# Designing a minibinder for a gene transfer agent family protein

A phenylalanine stands out from one helix of the target, ringed by side chains from two helices of a 64-residue binder. More aromatic residues lie beside it, with polar and charged groups around the edge. The target is a gene transfer agent family protein from Hyphomicrobiales.

Target sequence: MSKPNLKAEFVSEWADGEFLFALKAGQIEELEKICDEGIGKIAFRCFSGTDFTYKHVRETIRLALIGGGMPAVEAERKAKTYIDGCPIDHQGDPFSNLKTARKVLQAVYFGWEDLPPLGEAEAGETPATEPTSETSEQPS

Starting binder sequence: SVKERLVRILMEYADRHPEERRIVRRLLEIVSDAKDPVTMAKLEEIVENHPPDEVVPELAELFQ

Modelled complex:
Amino acid sequence: MSKPNLKAEFVSEWADGEFLFALKAGQIEELEKICDEGIGKIAFRCFSGTDFTYKHVRETIRLALIGGGMPAVEAERKAKTYIDGCPIDHQGDPFSNLKTARKVLQAVYFGWEDLPPLGEAEAGETPATEPTSETSEQPS
Amino acid sequence: SVKERLVRILMEYADRHPEERRIVRRLLEIVSDAKDPVTMAKLEEIVENHPPDEVVPELAELFQ
Repeated sequence: MSKPNLKAEFVSEWADGEFLFALKAGQIEELEKICDEGIGKIAFRCFSGTDFTYKHVRETIRLALIGGGMPAVEAERKAKTYIDGCPIDHQGDPFSNLKTARKVLQAVYFGWEDLPPLGEAEAGETPATEPTSETSEQPS
Repeated sequence: SVKERLVRILMEYADRHPEERRIVRRLLEIVSDAKDPVTMAKLEEIVENHPPDEVVPELAELFQ
């Protein structure tokens, strides 16, 4: 329970392996420069699923890999292999490019202090809950 | 546009209520992934019939 740090990082499957994703301050600044808009708007576009571009998704993932320790040349090579020319979201794939970019941006925007970066023993997979309406007795 | 409004409401709510950021993050995940017409209709009803400050509690009850 030490004081929280500004860490936006987590481990996830993506593409051909399992990687550490971390957008640090320098990567955030570069992402904003590449996309020519602020991080809040980038996140908004990706979360809402409208008006985002491949660049938003691609560069979020690429820069987060670099922030997590991947050499920049390797991160670019993986972006070329697994993002460029590929579907932005794969039906039935919880590790699609869009979903992965969303996780990165969620970690940046909501922090870090309550998000497990590794070990996912409690990685927010509370039992899937279907909302159950509290309806009165069946009308029959 | 319902998702855009909800995402805006969720992000602004988290800024005003930092201690509730965990529930907001979970609700944002649900809203972002929602595709079911019944779910989308319930989301739209909440957005249209409640002020922004009531939307998060209403969503939390719906998806709890």

Every verdict on binding here is a prediction drawn from a modeled structure, and neither is measured. All mutations are in the binder, and each variant is built from and compared with the best design so far.

## Val38 to Glu

Val38, on binder helix 3, makes no steady target contact. What does a negative charge do here?

Result: Predicted stability is about the same, and the mutation is not kept. Glu38 also finds no lasting partner on the target.

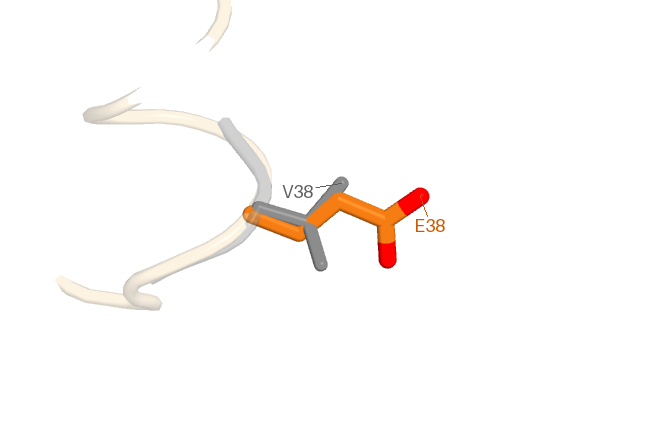
Val38 to Glu, with the old side chain gray, the new one orange and no target residue (blue in other close-ups) near enough to draw. In every panel, a dashed line is a polar contact in that particular model; a bond that most other predictions lack is treated as absent in the text.

## Asp33 to Glu, Val38 to Glu and Glu48 to Asp

Asp33, on binder helix 2, forms a salt bridge with target Arg102, while the other two, on helix 3, lack steady target contacts. How does the combination fare?

Result: It is predicted to stabilize the complex, and all three mutations carry forward. Glu33 keeps the bridge and reaches target Lys99. The pose shifts, bringing binder Arg22 to target Glu113 and Leu115, and binder Ile23 to target Leu118. Glutamate's extra reach may help, but no single mutation can take the credit.

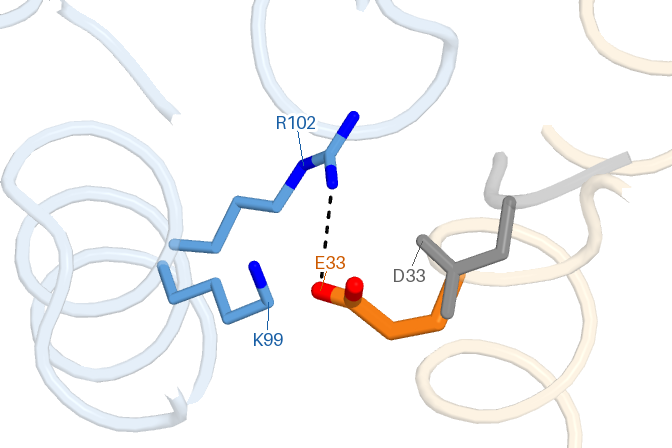
Asp33 to Glu, with target Lys99 and Arg102.

## Lys3 to Glu

Lys3, on binder helix 1, only grazes target Ser48. Does reversing its charge matter?

Result: Strong destabilization is predicted. Glu3 still grazes that serine, but binder helix 2 loses contacts with target Glu113, Leu115 and Leu118. The local contacts do not explain this.

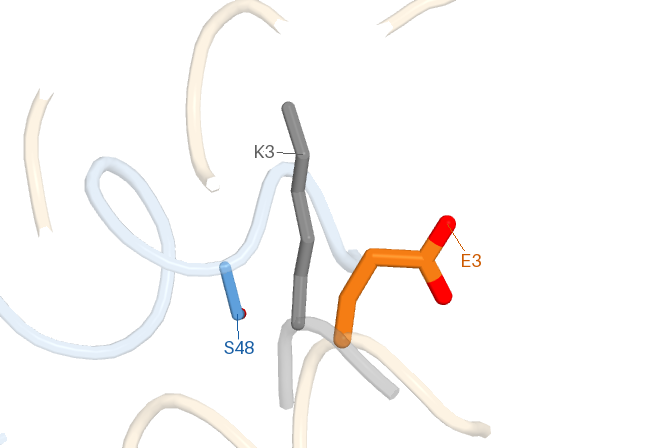
Lys3 to Glu, beside target Ser48.

## Phe63 to Val

Phe63, on binder helix 4, brushes target Leu118. What follows from a smaller hydrophobic group?

Result: The modeled complex is about as stable as before, so Phe63 stays. Valine rests against the same leucine, apparently to little effect.

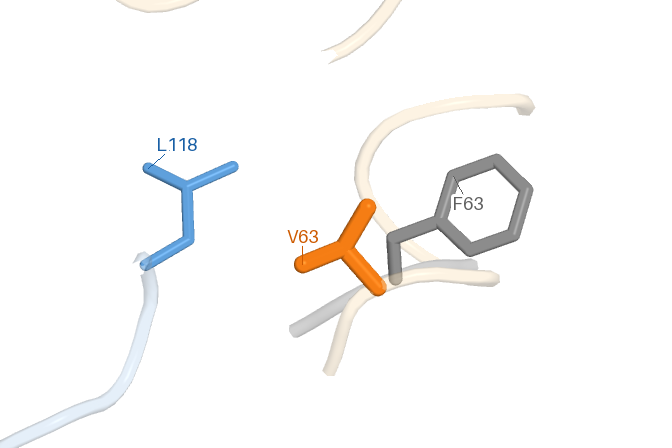
Phe63 to Val, beside target Leu118.

## Arg26 to Gln

From binder helix 2, Arg26 hydrogen-bonds to the target backbone at Leu115 and Pro116 and lies against target Leu115 and Leu118. How does a neutral amide compare?

Result: Predicted stability hardly moves, and Arg26 stays. Glutamine touches both leucines without the hydrogen bonds, suggesting that those bonds add little.

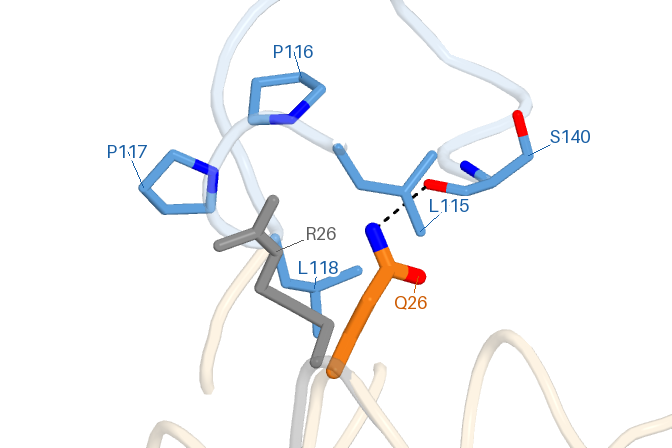
Arg26 to Gln, with target Leu115, Pro116, Pro117 and Leu118.

## Ala14 to Leu

Ala14, on binder helix 1, touches target Phe110, the ringed phenylalanine. What does more bulk do?

Result: The mutation is predicted to destabilize the complex. Leu14 still meets the ring, while binder helix 2 gains contacts with target Glu113 and Leu115 and loses one with target Leu118. Leucine may crowd its neighbors.

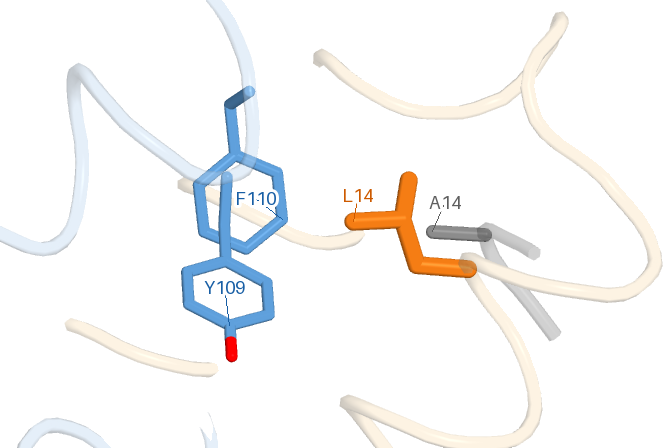
Ala14 to Leu, with target Tyr109 and Phe110.

## Glu4 to Tyr

Glu4, on binder helix 1, lies against target Phe44 and hydrogen-bonds to target Thr50, near the like charge of target Asp51. How does an uncharged ring fare?

Result: The complex is predicted to be far less stable, and no reliable pose emerges. Glutamate's fit and hydrogen bond may outweigh any repulsion.

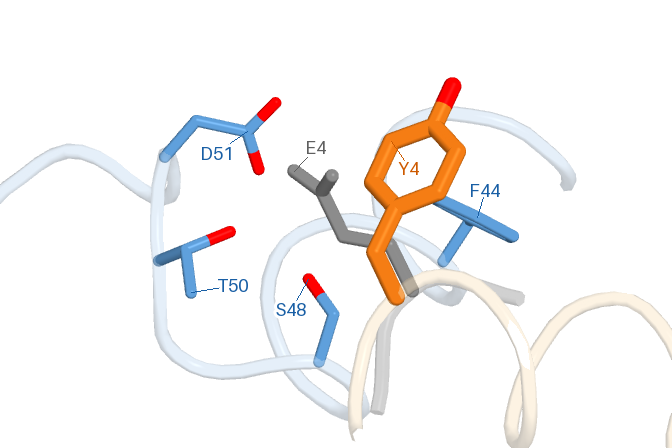
Glu4 to Tyr, with target Phe44, Ser48, Thr50 and Asp51.

## Arg25 to Asn

Arg25, on binder helix 2, stretches across target Gln106, Phe110 and Trp112 and hydrogen-bonds to the target backbone at Glu113. What happens with a short amide?

Result: Asparagine is predicted to destabilize the complex. It hydrogen-bonds to target Gln106 and still touches the phenylalanine but loses the other two partners, probably for lack of reach.

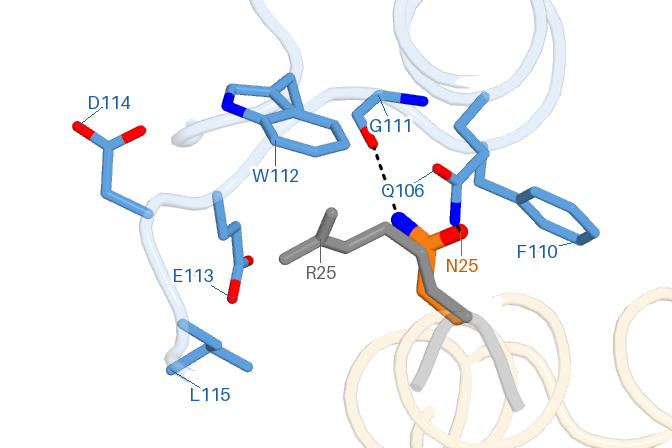
Arg25 to Asn, with target Gln106, Phe110, Trp112 and Glu113.

## Val7 to Ile, Arg21 to Glu and Leu28 to Met

Val7, on binder helix 1, contacts target Phe44, Phe47 and Ser48. On binder helix 2, Arg21 meets target Phe110, and Leu28 spans target Phe47 and Phe110. What comes of changing all three?

Result: A large loss of stability is predicted, with no dependable pose. Altered packing or reversed charge could be responsible.

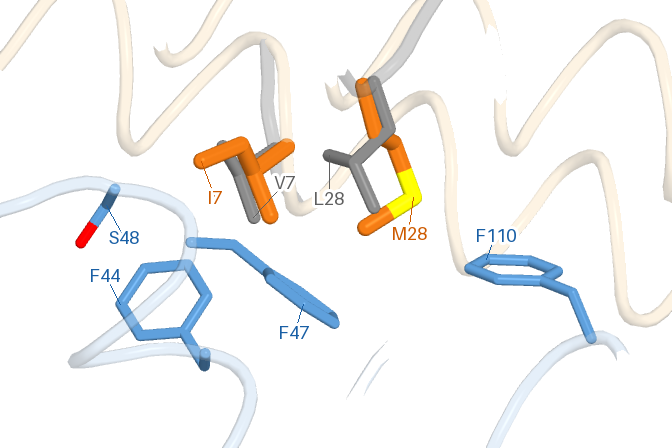
Val7 to Ile and Leu28 to Met, with target Phe44, Phe47, Ser48 and Phe110.

## Arg21 to Leu, Val24 to Tyr and Arg25 to Ile

All three sit on binder helix 2 and touch target Phe110. How does that ring take to more hydrophobic neighbors?

Result: The set is predicted to destabilize the complex greatly, and the binder's placement is uncertain. Crowding is plausible, though the three effects cannot be separated.

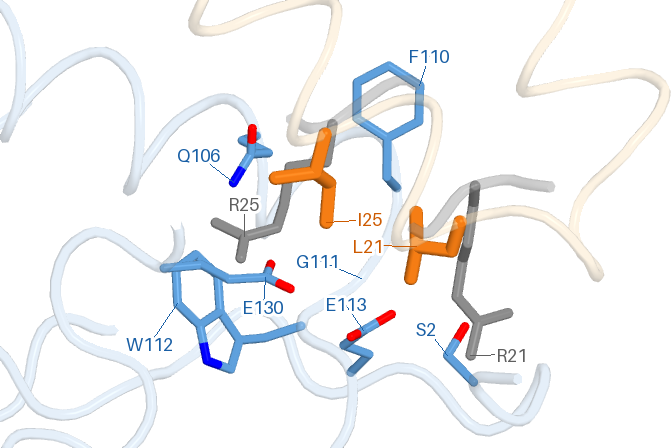
Arg25 to Ile and Arg21 to Leu, with target Gln106, Phe110, Trp112 and Glu113.

## Glu33 to Arg

Binder Glu33 touches target Lys99 and pairs with target Arg102. What does a positive charge do here?

Result: Predicted stability falls steeply, leaving no trustworthy pose. Arginine is probably repelled by these two positive residues.

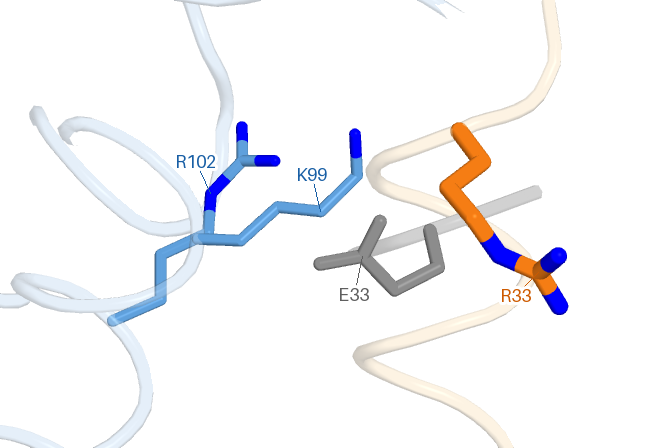
Glu33 to Arg, with target Lys99 and Arg102.

## Arg25 to Glu

Binder Arg25 runs past target Phe110 and Trp112 to target Glu113. How does an acid compare?

Result: Severe destabilization is predicted, and the pose is unresolved. Glutamate lacks arginine's reach and may be repelled by target Glu113 and Asp114.

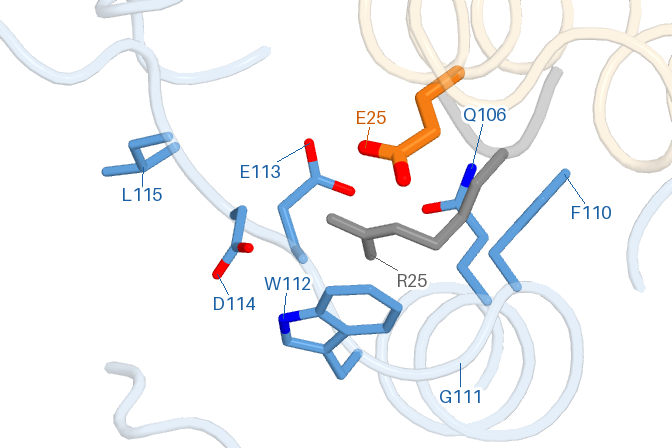
Arg25 to Glu, with target Phe110, Trp112, Glu113 and Asp114.

## Ser1 to Glu, Glu4 to Tyr and Phe63 to Glu

Binder Ser1 skims target Thr50, binder Glu4 hydrogen-bonds to it, and binder Phe63 brushes target Leu118. What happens when both ends of the chain change?

Result: The variant is predicted to be much less stable in complex and has no clear pose. Tyr4 did likewise alone, so it may be sufficient cause.

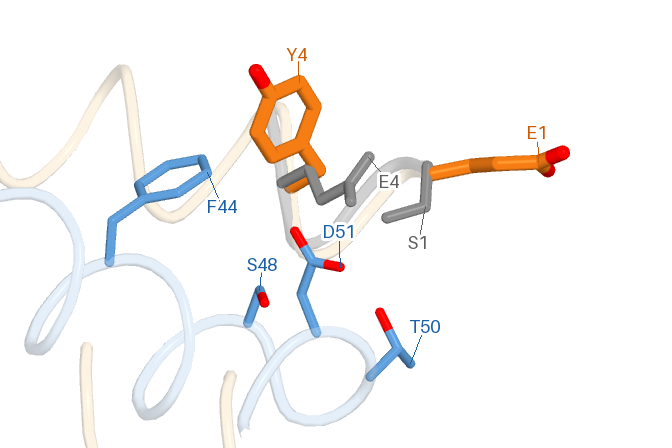
Glu4 to Tyr and Ser1 to Glu, with target Phe44, Ser48, Thr50 and Asp51.

## Glu4 to Arg, Arg25 to Tyr and Phe63 to Leu

Binder Glu4 sits near target Asp51, binder Arg25 covers target Phe110 and Trp112, and binder Phe63 skims target Leu118. What is the joint effect?

Result: These mutations are predicted to destabilize the complex sharply, with no credible pose to inspect. Replacing the well-connected residues at positions 4 and 25 is a likely cause.

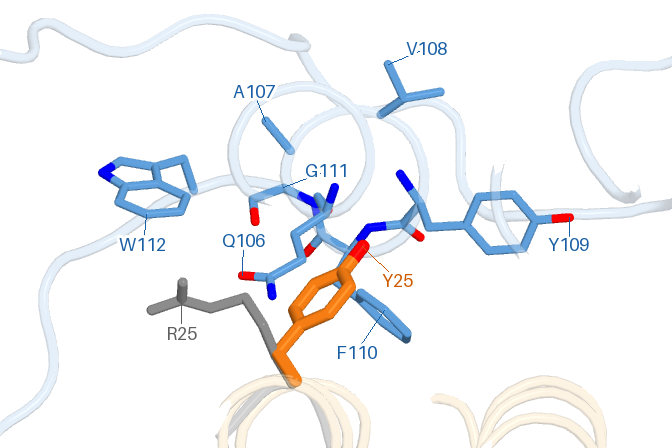
Arg25 to Tyr, with target Gln106 through Trp112.

## Lys3 to Leu, Glu4 to Gln and Glu33 to Asp

Binder Lys3 grazes target Ser48, binder Glu4 meets target Phe44 and Thr50, and binder Glu33 meets target Lys99 and Arg102. How do the replacements fare?

Result: Together they are predicted to destabilize the complex strongly. Gln4 moves its hydrogen bond to target Asp51, Asp33 keeps only the salt bridge, and Leu3 makes little contact. Binder Arg25 also leaves target Gln106. No one mutation can be blamed.

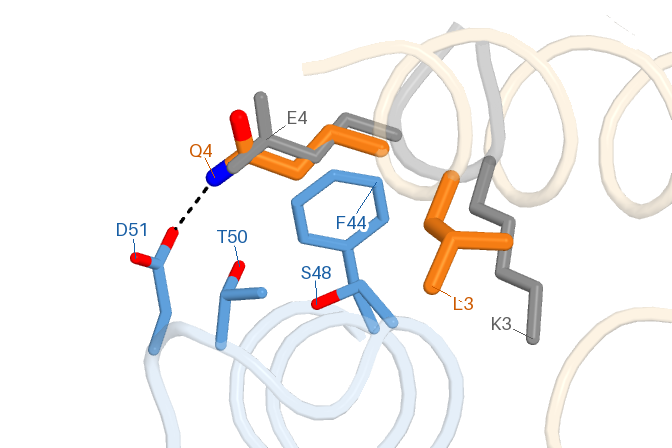
Glu4 to Gln and Lys3 to Leu, with target Phe44, Ser48, Thr50 and Asp51.

## Lys3 to Met

Binder Lys3 has just its faint contact with target Ser48. What about an uncharged chain of similar length?

Result: Methionine is predicted to destabilize the complex. It sits more firmly against the serine, but contacts elsewhere with target Leu118 and Arg102 are lost. Every replacement tried here removes a positive charge, which may be what matters.

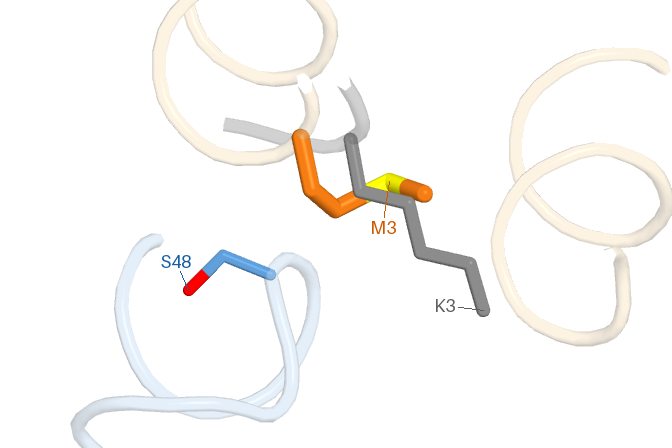
Lys3 to Met, beside target Ser48.

## Leu28 to Trp

Binder Leu28 lies against target Phe47 and Phe110. What does a large aromatic group do there?

Result: The prediction is a far less stable complex, without a settled pose. Tryptophan is probably too big for the space.

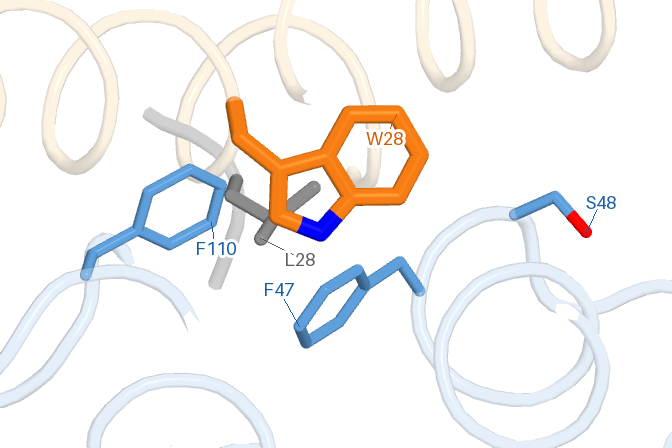
Leu28 to Trp, with target Phe47, Ser48 and Phe110.

## Val24 to Ala

Binder Val24 touches target Phe110. What does trimming it to a methyl group do?

Result: Alanine is predicted to stabilize the complex greatly and carries forward. It still touches the ring, and binder Arg25 and Leu28 gain contacts with target Gln106, though contacts with target Leu118 and the target backbone at Glu113 are lost. Less bulk may let the helix settle more snugly.

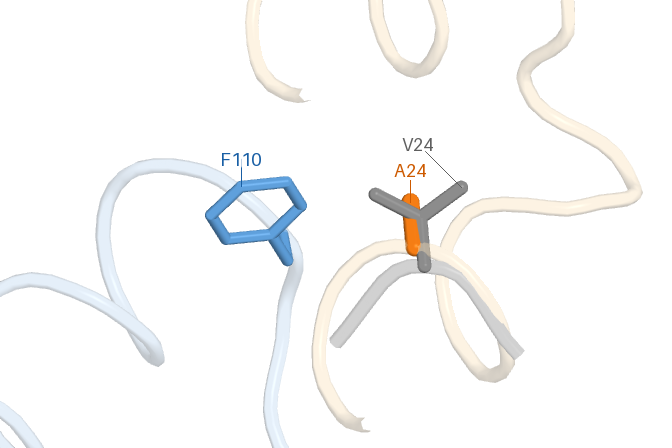
Val24 to Ala, beside target Phe110.

## Leu28 to Val

Binder Leu28 now contacts target Phe47, Gln106 and Phe110. How does a shorter branched side chain compare?

Result: Valine is predicted to stabilize the complex and is kept. The pose shifts, and Val28 holds both rings while releasing target Gln106. A compact group seems to suit this space, consistent with the tryptophan outcome.

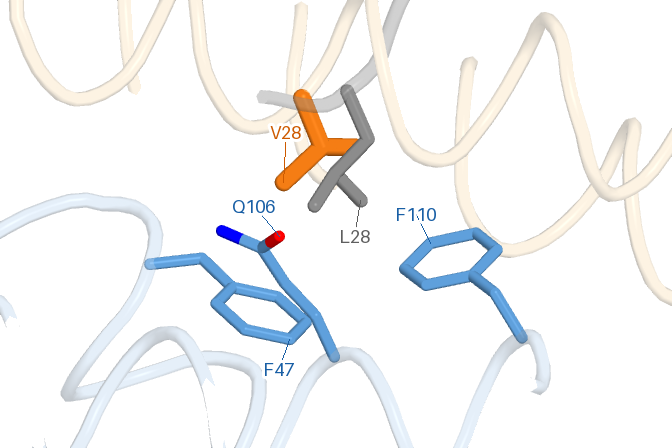
Leu28 to Val, with target Phe47, Gln106 and Phe110.

## What this target wants from a binder

The best design overall carries Val24 to Ala, Leu28 to Val, Asp33 to Glu, Val38 to Glu and Glu48 to Asp. Its interface is confidently modeled, and its complex is predicted to be far more stable than the starting one.

Final binder sequence: SVKERLVRILMEYADRHPEERRIARRLVEIVSEAKDPETMAKLEEIVDNHPPDEVVPELAELFQ

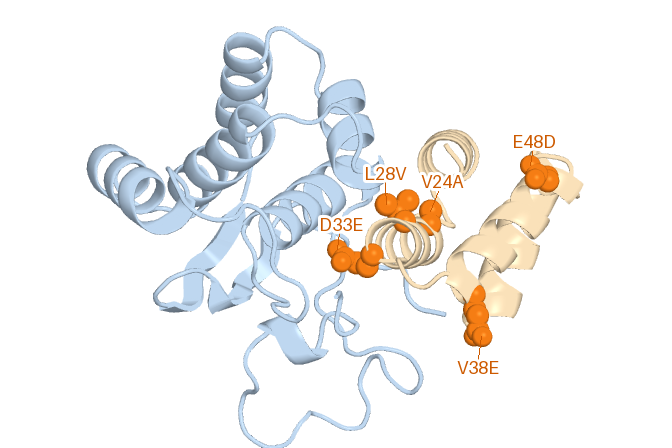
The final complex, with the target pale blue, the binder pale orange and side chains that differ from the start as orange spheres.

The predictions favor a close hydrophobic fit over target Phe44, Phe47, Tyr109 and Phe110. Binder Val7, Arg8, Met11 and Arg21 cover these rings along with three compact side chains: alanine at positions 14 and 24, and valine at 28.

Around that core, they favor binder Glu4 hydrogen-bonded to target Thr50, and the long binder Arg25 across target Gln106, Phe110 and Trp112. Binder position 33 prefers an acid to arginine near target Lys99 and Arg102, although the final model retains only the lysine contact. Binder Lys3 is also favored, despite hardly touching the target.

The predictions argue against extra bulk at binder positions 14, 24 and 28, charge reversal at 3, 25 and 33, and tyrosine at 4. The single mutations tried at 26, 38 and 63 make little predicted difference.